# Mutating a nanobody against ribosomal silencing factor RsfS

The surface that this nanobody covers on RsfS, the ribosomal silencing factor from Eubacteriales, spans a helical stretch, the neighbouring strands and nearby loops. The helical part mixes aromatic and charged side chains, while the strands offer a largely hydrophobic patch.

Target sequence: MSDNSNAMVKNIYRTLDDKKAEDITVIDIRDISIIADFFVIAHGNSESHIKSLVEYIEENMEKEDYYLKQKEGNSSGKWMLLDYNNVIVHIFGKEERLFYDLERVWKDGKEIDIDQI

Starting nanobody: QVQLQESGGGLVQAGGSLRLSCAASGRTSSLITMGWFRQAPGKEREFVATIKWEDGSTYYTDSVKGRFTISRDNAKNTVYLQMNSLKPDDTAVYYCAAVAAEGLYSLPLDSGVYWGQGTQVTVSS

Here is the predicted structure of the unmutated complex.
């Protein structure tokens, strides 16, 4: 939709990478959904790590004047969703990532090499 | 919607075996995974095992590896949990759970996840 989507993805990816999130995956869904341009999926190693990743994303995004539309967590606190309109971020615990298997749902999207956007 | 019905729980002595079943009905064409969680009194619900519907690959929590086996019946939308070499620490309510694609696109976040009502497994020493 806008140039902002690429900038948001890069900010989020850098934040996750710097804070040791695991298996960071970016999926371009523009051709298969109107919900957003990109999904960013990663997992943390504990509930506190997941919470920390979420807090750092919010902080670094706000520094660039990107503000959450919505933040949600599931009942266990091991699946967090951050909605930045065109970019939706999913932070899981590892077992929850395997059980929900969002990559299977979005298999028709284009997995993105961050260096090429 | 998806409905889940567990069966097979009960009382068993340590070292024994039980087989749990979970039948899925309703709108099952969009199932992604099915699996088992358990909850002992006073503890958080914990993951036990899952099976991916498309390719049949399985994952287990460490405490049950080698003792529990998750499997599915391709024709019946049913998963099984074969529990061998049971220990008192396996005592819990076991919940079947399923993920369907249709709910994962909408909020609230848990709307694509379906739970059974649970079946009690008690392992006496």
């Amino acid at each position: 939709m806008s140039d902002n989507s690429n900038a948001m993805v890069k900010n989020i990816y850098r934040t996750l990478d710097d804070k040791k999130a695991e298996d960071i995956t970016v999926i371009d869904i523009r051709d298969i959904s109107i919900i957003a341009d990109f999904f960013v999926i990663a997992h943390g190693n504990s509930e506190s790590h997941i919470k920390s990743l979420v807090e750092y994303i919010e902080e670094n995004m706000e520094k660039e004047d990107y503000y959450l539309k919505q933040k949600e967590g599931n009942s266990s606190g091991k699946w967090m969703l951050l909605d930045y309109n065109n970019v939706i971020v999913h932070i899981f615990g590892k077992e929850e990532r395997l059980f929900y298997d969002l990559e299977r749902v979005w298999k028709d999207g284009k997995e993105i090499d961050i260096d090429q956007i | 919607q998806v409905q889940l019905q567990e069966s097979g729980g009960g009382l068993v002595q340590a070292g024994g075996s039980l087989r749990l079943s979970c039948a899925a009905s309703g709108r099952t064409s969009s199932l992604i995974t099915m699996g088992w969680f358990r909850q002992a009194p006073g503890k958080e619900r914990e993951f036990v095992a899952t099976i991916k519907w498309e390719d049949g690959s399985t994952y287990y929590t460490d405490s049950v590896k080698g003792r529990f086996t998750i499997s599915r019946d391709n024709a019946k939308n049913t998963v099984y949990l074969q529990m061998n070499s049971l220990k008192p620490d396996d005592t819990a309510v076991y919940y079947c759970a399923a993920v369907a694609a249709e709910g994962l696109y909408s909020l609230p976040l848990d709307s694509g996840v379906y739970w059974g009502q649970g079946t009690q497994v008690t392992v006496s020493s």

In the starting design, binder T33, F37, A97 and V99 gather around target F99. The binder's CDR2 loop meets target D101, R104 and K107, and its CDR3 loop reaches across to target W79 and L81 on the strands. Numbering runs sequentially along each chain and follows no antibody scheme. All structures here are computed rather than measured, so every effect on binding is a prediction.

## K52D

Q: Binder K52, in CDR2, lies against target D101 and forms a salt bridge with it. Is predicted binding weaker or stronger with K52D?

A: Neither, so the starting design remains the current lead. The aspartate sits near the like charge of target D101 but forms a salt bridge with target R104. The new pairing probably offsets the repulsion and the lost bridge.

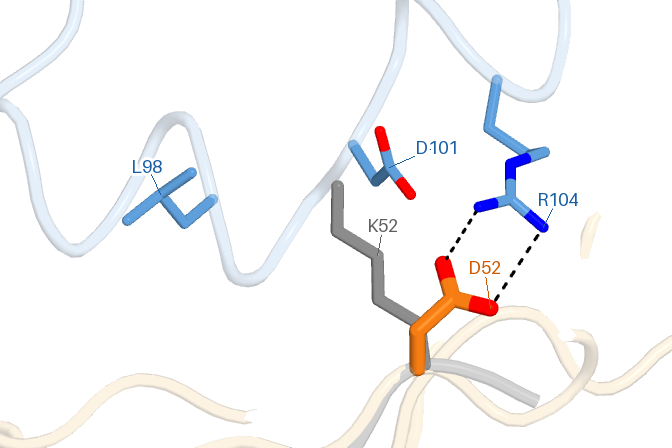
Binder K52D beside target L98, D101 and R104, with the old side chain gray, the new one orange and target residues blue. The close-ups each come from a single predicted structure, whose polar contacts are dashed; only those that persist from model to model count as bonds in the text.

## V99L

Q: Binder V99, in CDR3, rests against target F99 and Y100. How should the predicted effect of V99L be categorised: affinity-enhancing, affinity-reducing or affinity-neutral?

A: Affinity-reducing in the model, and valine stays. Leucine touches the same rings, but contacts shift elsewhere. Binder K52 trades its salt bridge with target D101 for a hydrogen bond to the backbone of target L98, binder D55 pairs with target R104, and binder L107 meets target Q70. The longer side chain may nudge the nanobody into a less favourable fit.

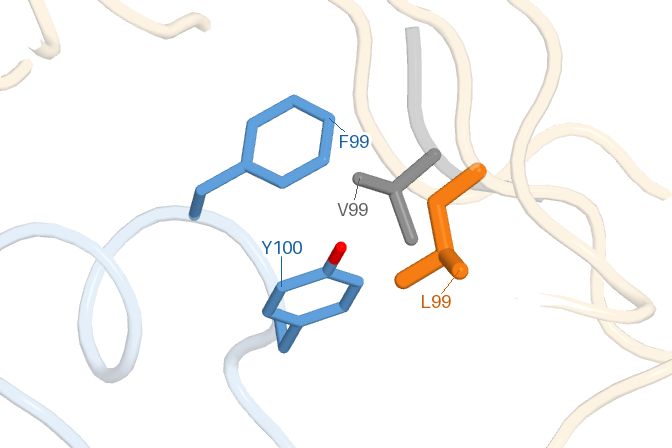
Binder V99L with target F99 and Y100.

## T33H

Q: Binder T33, in CDR1, touches target F99 and hydrogen-bonds to its backbone. Would T33H be expected to strengthen the binder's grip?

A: No, the predicted grip weakens, and the mutation is dropped. The model cannot place this variant reliably, so its contacts are unknown. An imidazole ring may be too bulky where threonine's short side chain reaches the target backbone.

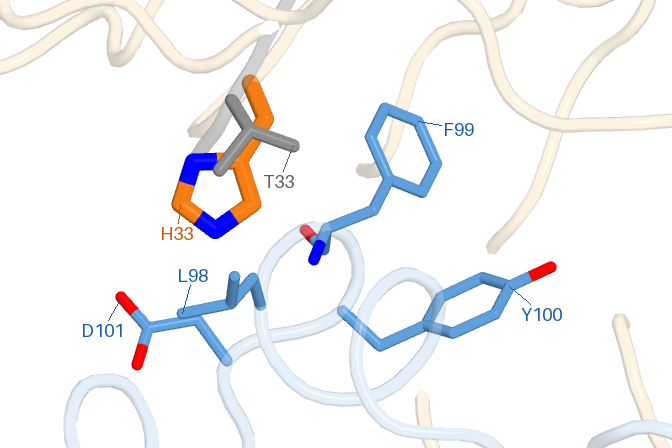
Binder T33H with target L98, F99, Y100 and D101.

## Y59N

Q: Binder Y59, in CDR2, leans on target L98. Is the Y59N variant predicted to strengthen or weaken binding?

A: It is predicted to weaken it, so tyrosine is kept. Asparagine still touches target L98, but the hydrogen bond from binder T61 to target E95 disappears. So does the packing of binder E54 against target R104 and of binder Y105 against target I35. A small amide probably covers the leucine less well than a broad ring, which could loosen other contacts.

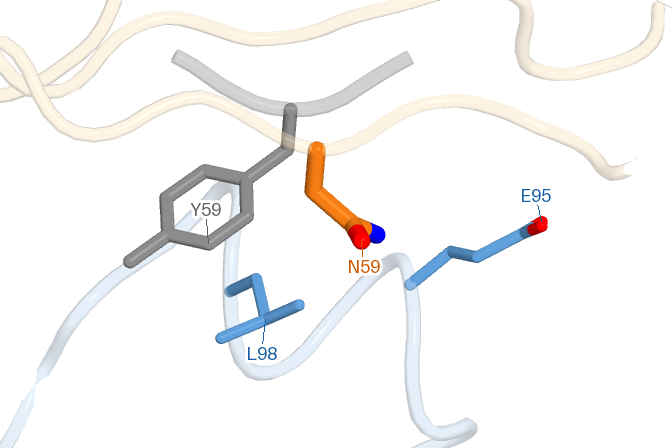
Binder Y59N with target E95 and L98.

## Y105S

Q: Binder Y105, in CDR3, contacts I35 in a target loop. Weaker or stronger: the modelled binding with Y105S?

A: Neither, and the current lead is unchanged. Serine gives up target I35 and only grazes target W106. Losing a whole ring at so little cost suggests that the tyrosine adds little net benefit in this arrangement of the loop.

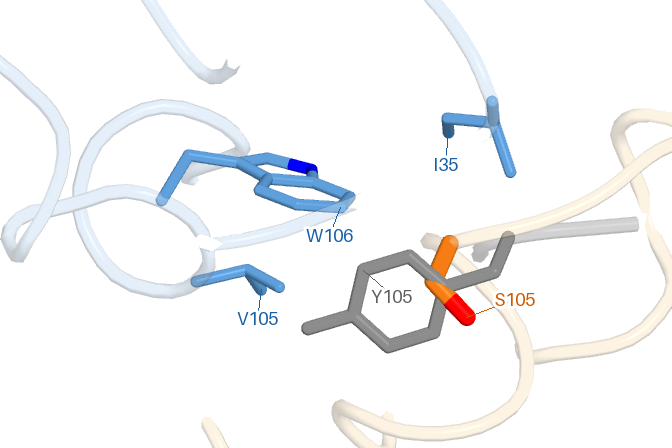
Binder Y105S with target I35, V105 and W106.

## L107E

Q: Binder L107, in CDR3, lies against E72 on a target strand. Is L107E computed to be affinity-enhancing, affinity-reducing or affinity-neutral?

A: Affinity-neutral by prediction, and it is not carried forward. Glutamate hydrogen-bonds to target Q70, and binder Y105 gains a hydrogen bond to target W106. However, the new negative charge sits close to target E72, and that repulsion plausibly cancels the gains.

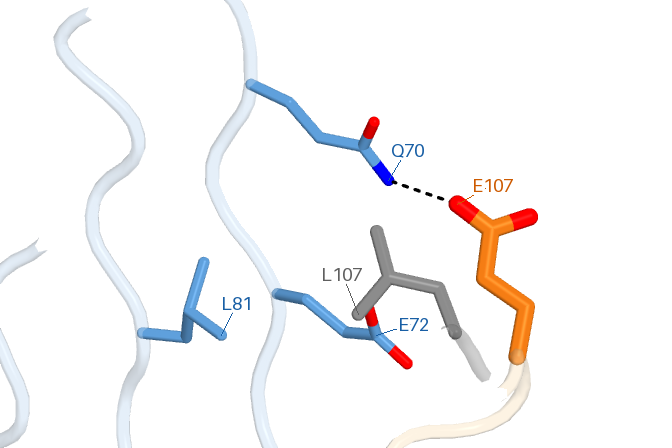
Binder L107E with target Q70, E72 and L81.

## D110N

Q: Binder D110, in CDR3, makes only glancing contact with target N74, S75 and Y100. Would D110N tighten the predicted grip?

A: No, predicted binding stays roughly where it was, and aspartate remains. Asparagine finds no lasting partner. Binder I32, E54 and Y105 lose their packing against target V105, R104 and I35, respectively. Neither those contacts nor the aspartate's charge appears decisive in this design.

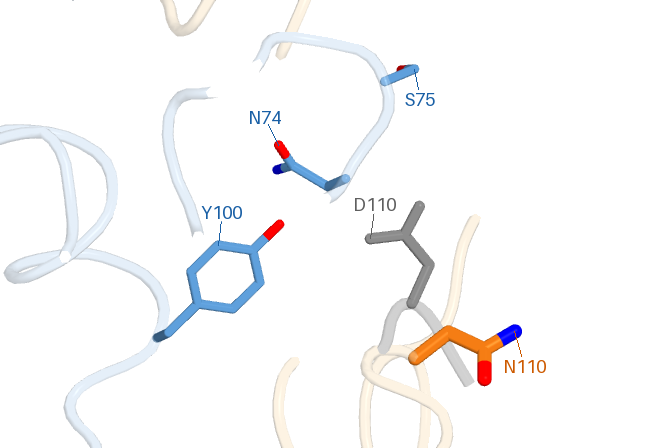
Binder D110N with target N74, S75 and Y100.

## L109P

Q: Binder L109, in CDR3, sits on target E72, G73, N74, W79 and L81. Is the L109P variant predicted to strengthen or weaken binding?

A: It is predicted to strengthen it, and this variant becomes the current lead. Proline keeps all of those contacts except target L81, while binder L107 gains contact with target I88. Because its ring restricts the backbone, proline may hold CDR3 in a shape that suits the strands while still offering a nonpolar surface.

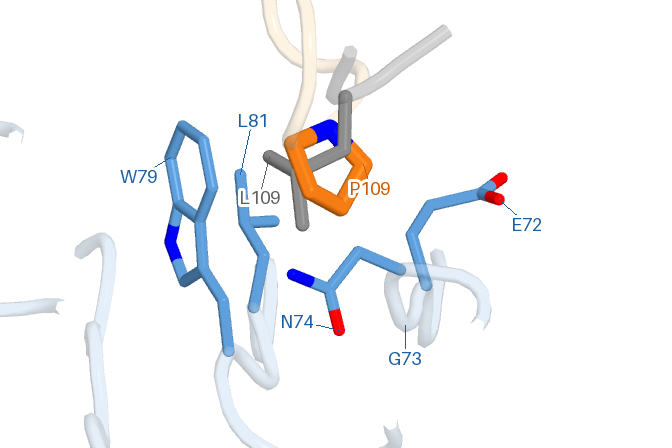
Binder L109P with target E72, G73, N74, W79 and L81.

## Y59H

Q: In the current lead, which now carries L109P, binder Y59 still rests on target L98. Is binding expected to be weaker or stronger with Y59H?

A: Weaker, by prediction, so tyrosine stays. Histidine keeps the contact with target L98, but binder T50 loses touch with target F99. Both asparagine and histidine fall short here, which suggests that the site prefers tyrosine's larger, more hydrophobic ring.

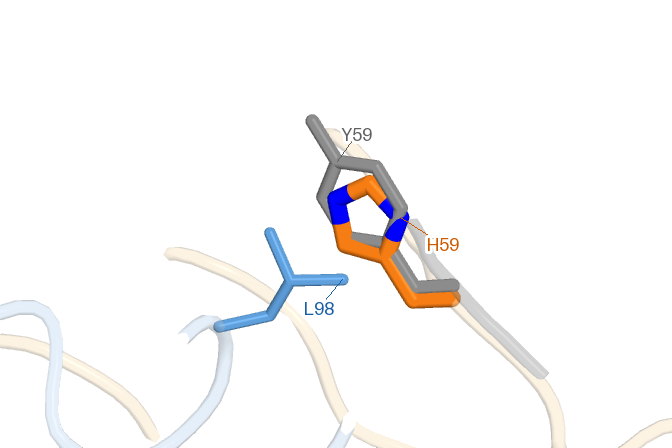
Binder Y59H with target L98.

## T50W

Q: Binder T50, in CDR2, touches target F99. Which predicted category fits T50W: affinity-enhancing, affinity-reducing or affinity-neutral?

A: Affinity-reducing, with a large predicted loss, and the current lead stands. The modelled placement is too uncertain to show new contacts. Several binder side chains already surround target F99, so there is probably no room for an indole ring.

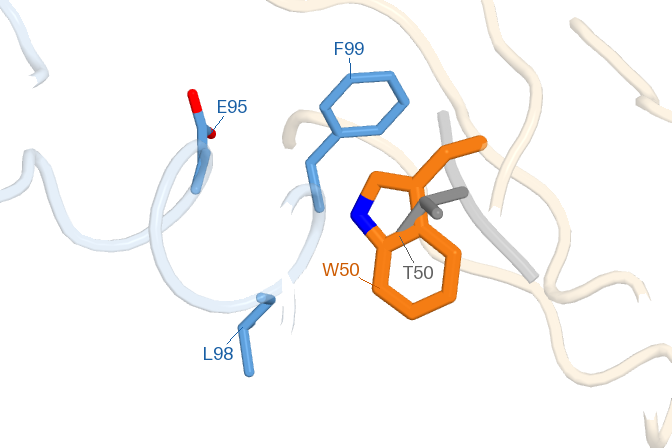
Binder T50W with target E95, L98 and F99.

## Y105F

Q: In the current lead, binder Y105 in CDR3 lies against target W106. Would Y105F, which removes its hydroxyl group, strengthen the modelled grip?

A: No, it is predicted to weaken the grip and is set aside. Phenylalanine still meets target W106, and binder E44 is no longer near the like charge of target E47, so the contacts do not explain the loss. Serine also lacks the phenolic hydroxyl yet is tolerated in the starting design, so the effect may depend on the surrounding loop.

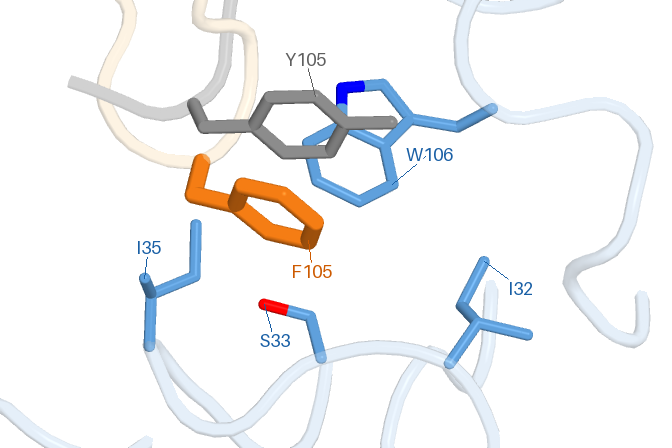
Binder Y105F with target I32, S33, I35 and W106.

## V113W

Q: Binder V113, in CDR3, sits against target Y100. Is the V113W variant predicted to strengthen or weaken binding?

A: It is predicted to weaken it greatly, so valine is retained. No dependable bound arrangement emerges. A likely reason is that compact valine fits beside the target's ring, whereas tryptophan crowds it.

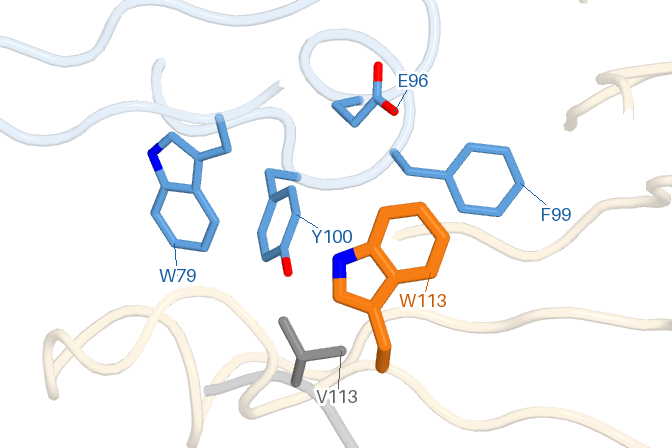
Binder V113W with target W79, E96, F99 and Y100.

## E102D

Q: Binder E102, in CDR3, has no consistent contact with the target. Weaker or stronger: the computed binding with E102D?

A: Neither, and the current lead keeps glutamate. Aspartate also has no stable partner on the target. Shortening a side chain that is not engaged, while keeping its charge, probably leaves the interface much as it is.

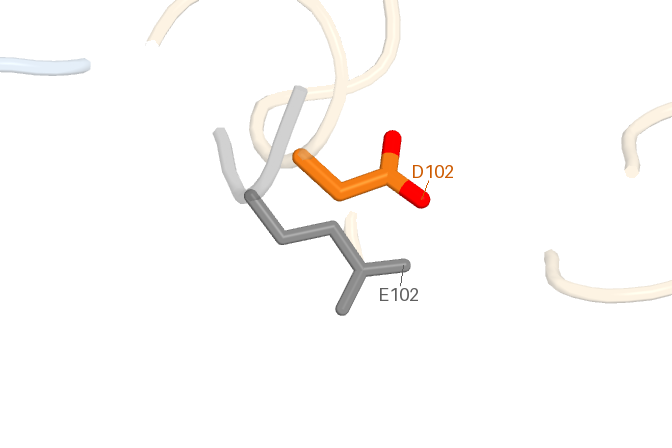
Binder E102D, with no target residue near enough to be drawn.

## L107K

Q: In the current lead, binder L107 in CDR3 contacts I88 on a target strand. Should L107K be classed as affinity-enhancing, affinity-reducing or affinity-neutral in the model?

A: It is predicted to be affinity-reducing, and leucine stays. Lysine gives up target I88 and merely brushes target E72, while binder L104 loses contact with target L102. Hydrophobic packing seems to be lost with no salt bridge in return. The tolerated glutamate differs in gaining hydrogen bonds and in replacing a leucine that does not yet reach target I88.

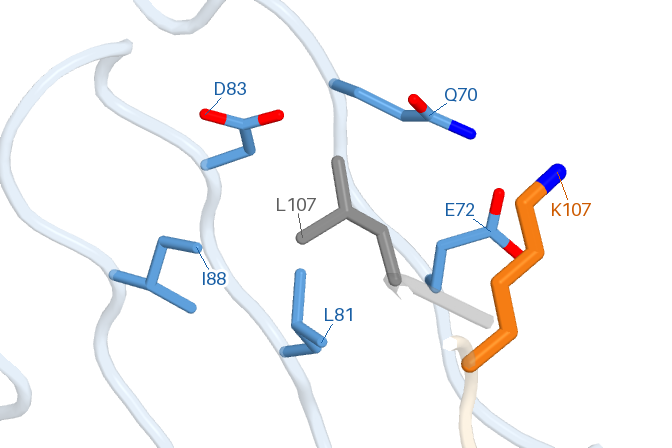
Binder L107K with target Q70, E72, L81, D83 and I88.

## S106G

Q: Binder S106, in CDR3, makes no lasting contact with the target. Would S106G be expected to strengthen the binder's grip?

A: Yes, predicted binding strengthens greatly, and this variant becomes the current lead. Glycine itself only skims target W79, L81, H90 and L102. Around it, binder Y105 gains packing against target W79 and binder A101 against target V105, while binder E54 forms a salt bridge with target K107. Binder I32 leaves target D101, and binder L104 leaves target L102 and V105. With no side chain and more backbone freedom, glycine probably lets the loop settle differently and repositions its neighbours.

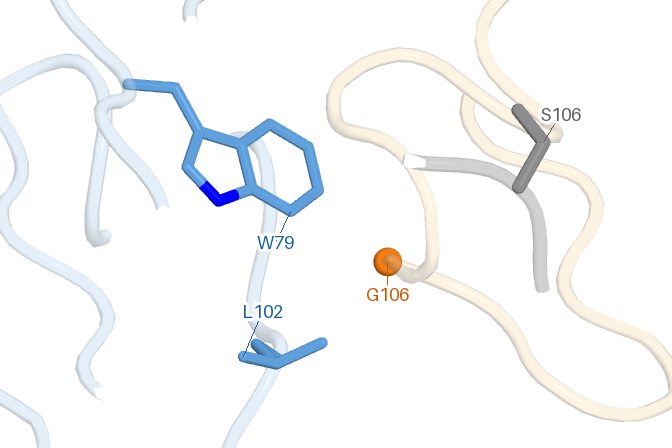
Binder S106G with target W79 and L102, the old binder laid onto the new pose.

## The final design

The best design overall carries L109P and S106G, and is predicted to bind far better than the starting nanobody.

Final sequence: QVQLQESGGGLVQAGGSLRLSCAASGRTSSLITMGWFRQAPGKEREFVATIKWEDGSTYYTDSVKGRFTISRDNAKNTVYLQMNSLKPDDTAVYYCAAVAAEGLYGLPPDSGVYWGQGTQVTVSS

Its interface is modelled with confidence. Binder Y105 lies against target W79, L102 and V105, hydrogen-bonds to the backbone of target Y100, and makes a backbone hydrogen bond to target W106. Binder L107 touches target I35 and I88, and binder P109 covers target E72, G73, N74, W79 and L81.

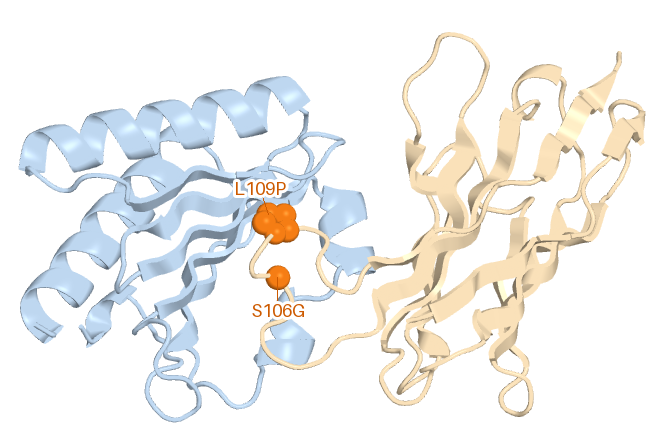
The whole final complex, with the target pale blue, the binder pale orange and the mutations S106G and L109P marked by orange spheres.

## What RsfS wants from a binder

The predictions favour a close-fitting enclosure around target F99 and Y100, built from aromatic binder F37 and F47 and compact T33, T50, A97, V99 and V113. Added bulk is best avoided here: every enlargement tried lowers predicted binding, most severely tryptophan at binder position 50 or 113.

Nearby, target L98 is better served by tyrosine at binder position 59 than by smaller polar residues. Binder K52 and E54 complement target D101, R104 and K107, although position 52 tolerates an aspartate that switches partners.

Over the strands, the predictions favour glycine at binder position 106 and proline at 109, probably for the loop shape they allow. With that proline present, they prefer tyrosine to phenylalanine at binder position 105, and hydrophobic leucine to lysine at 107.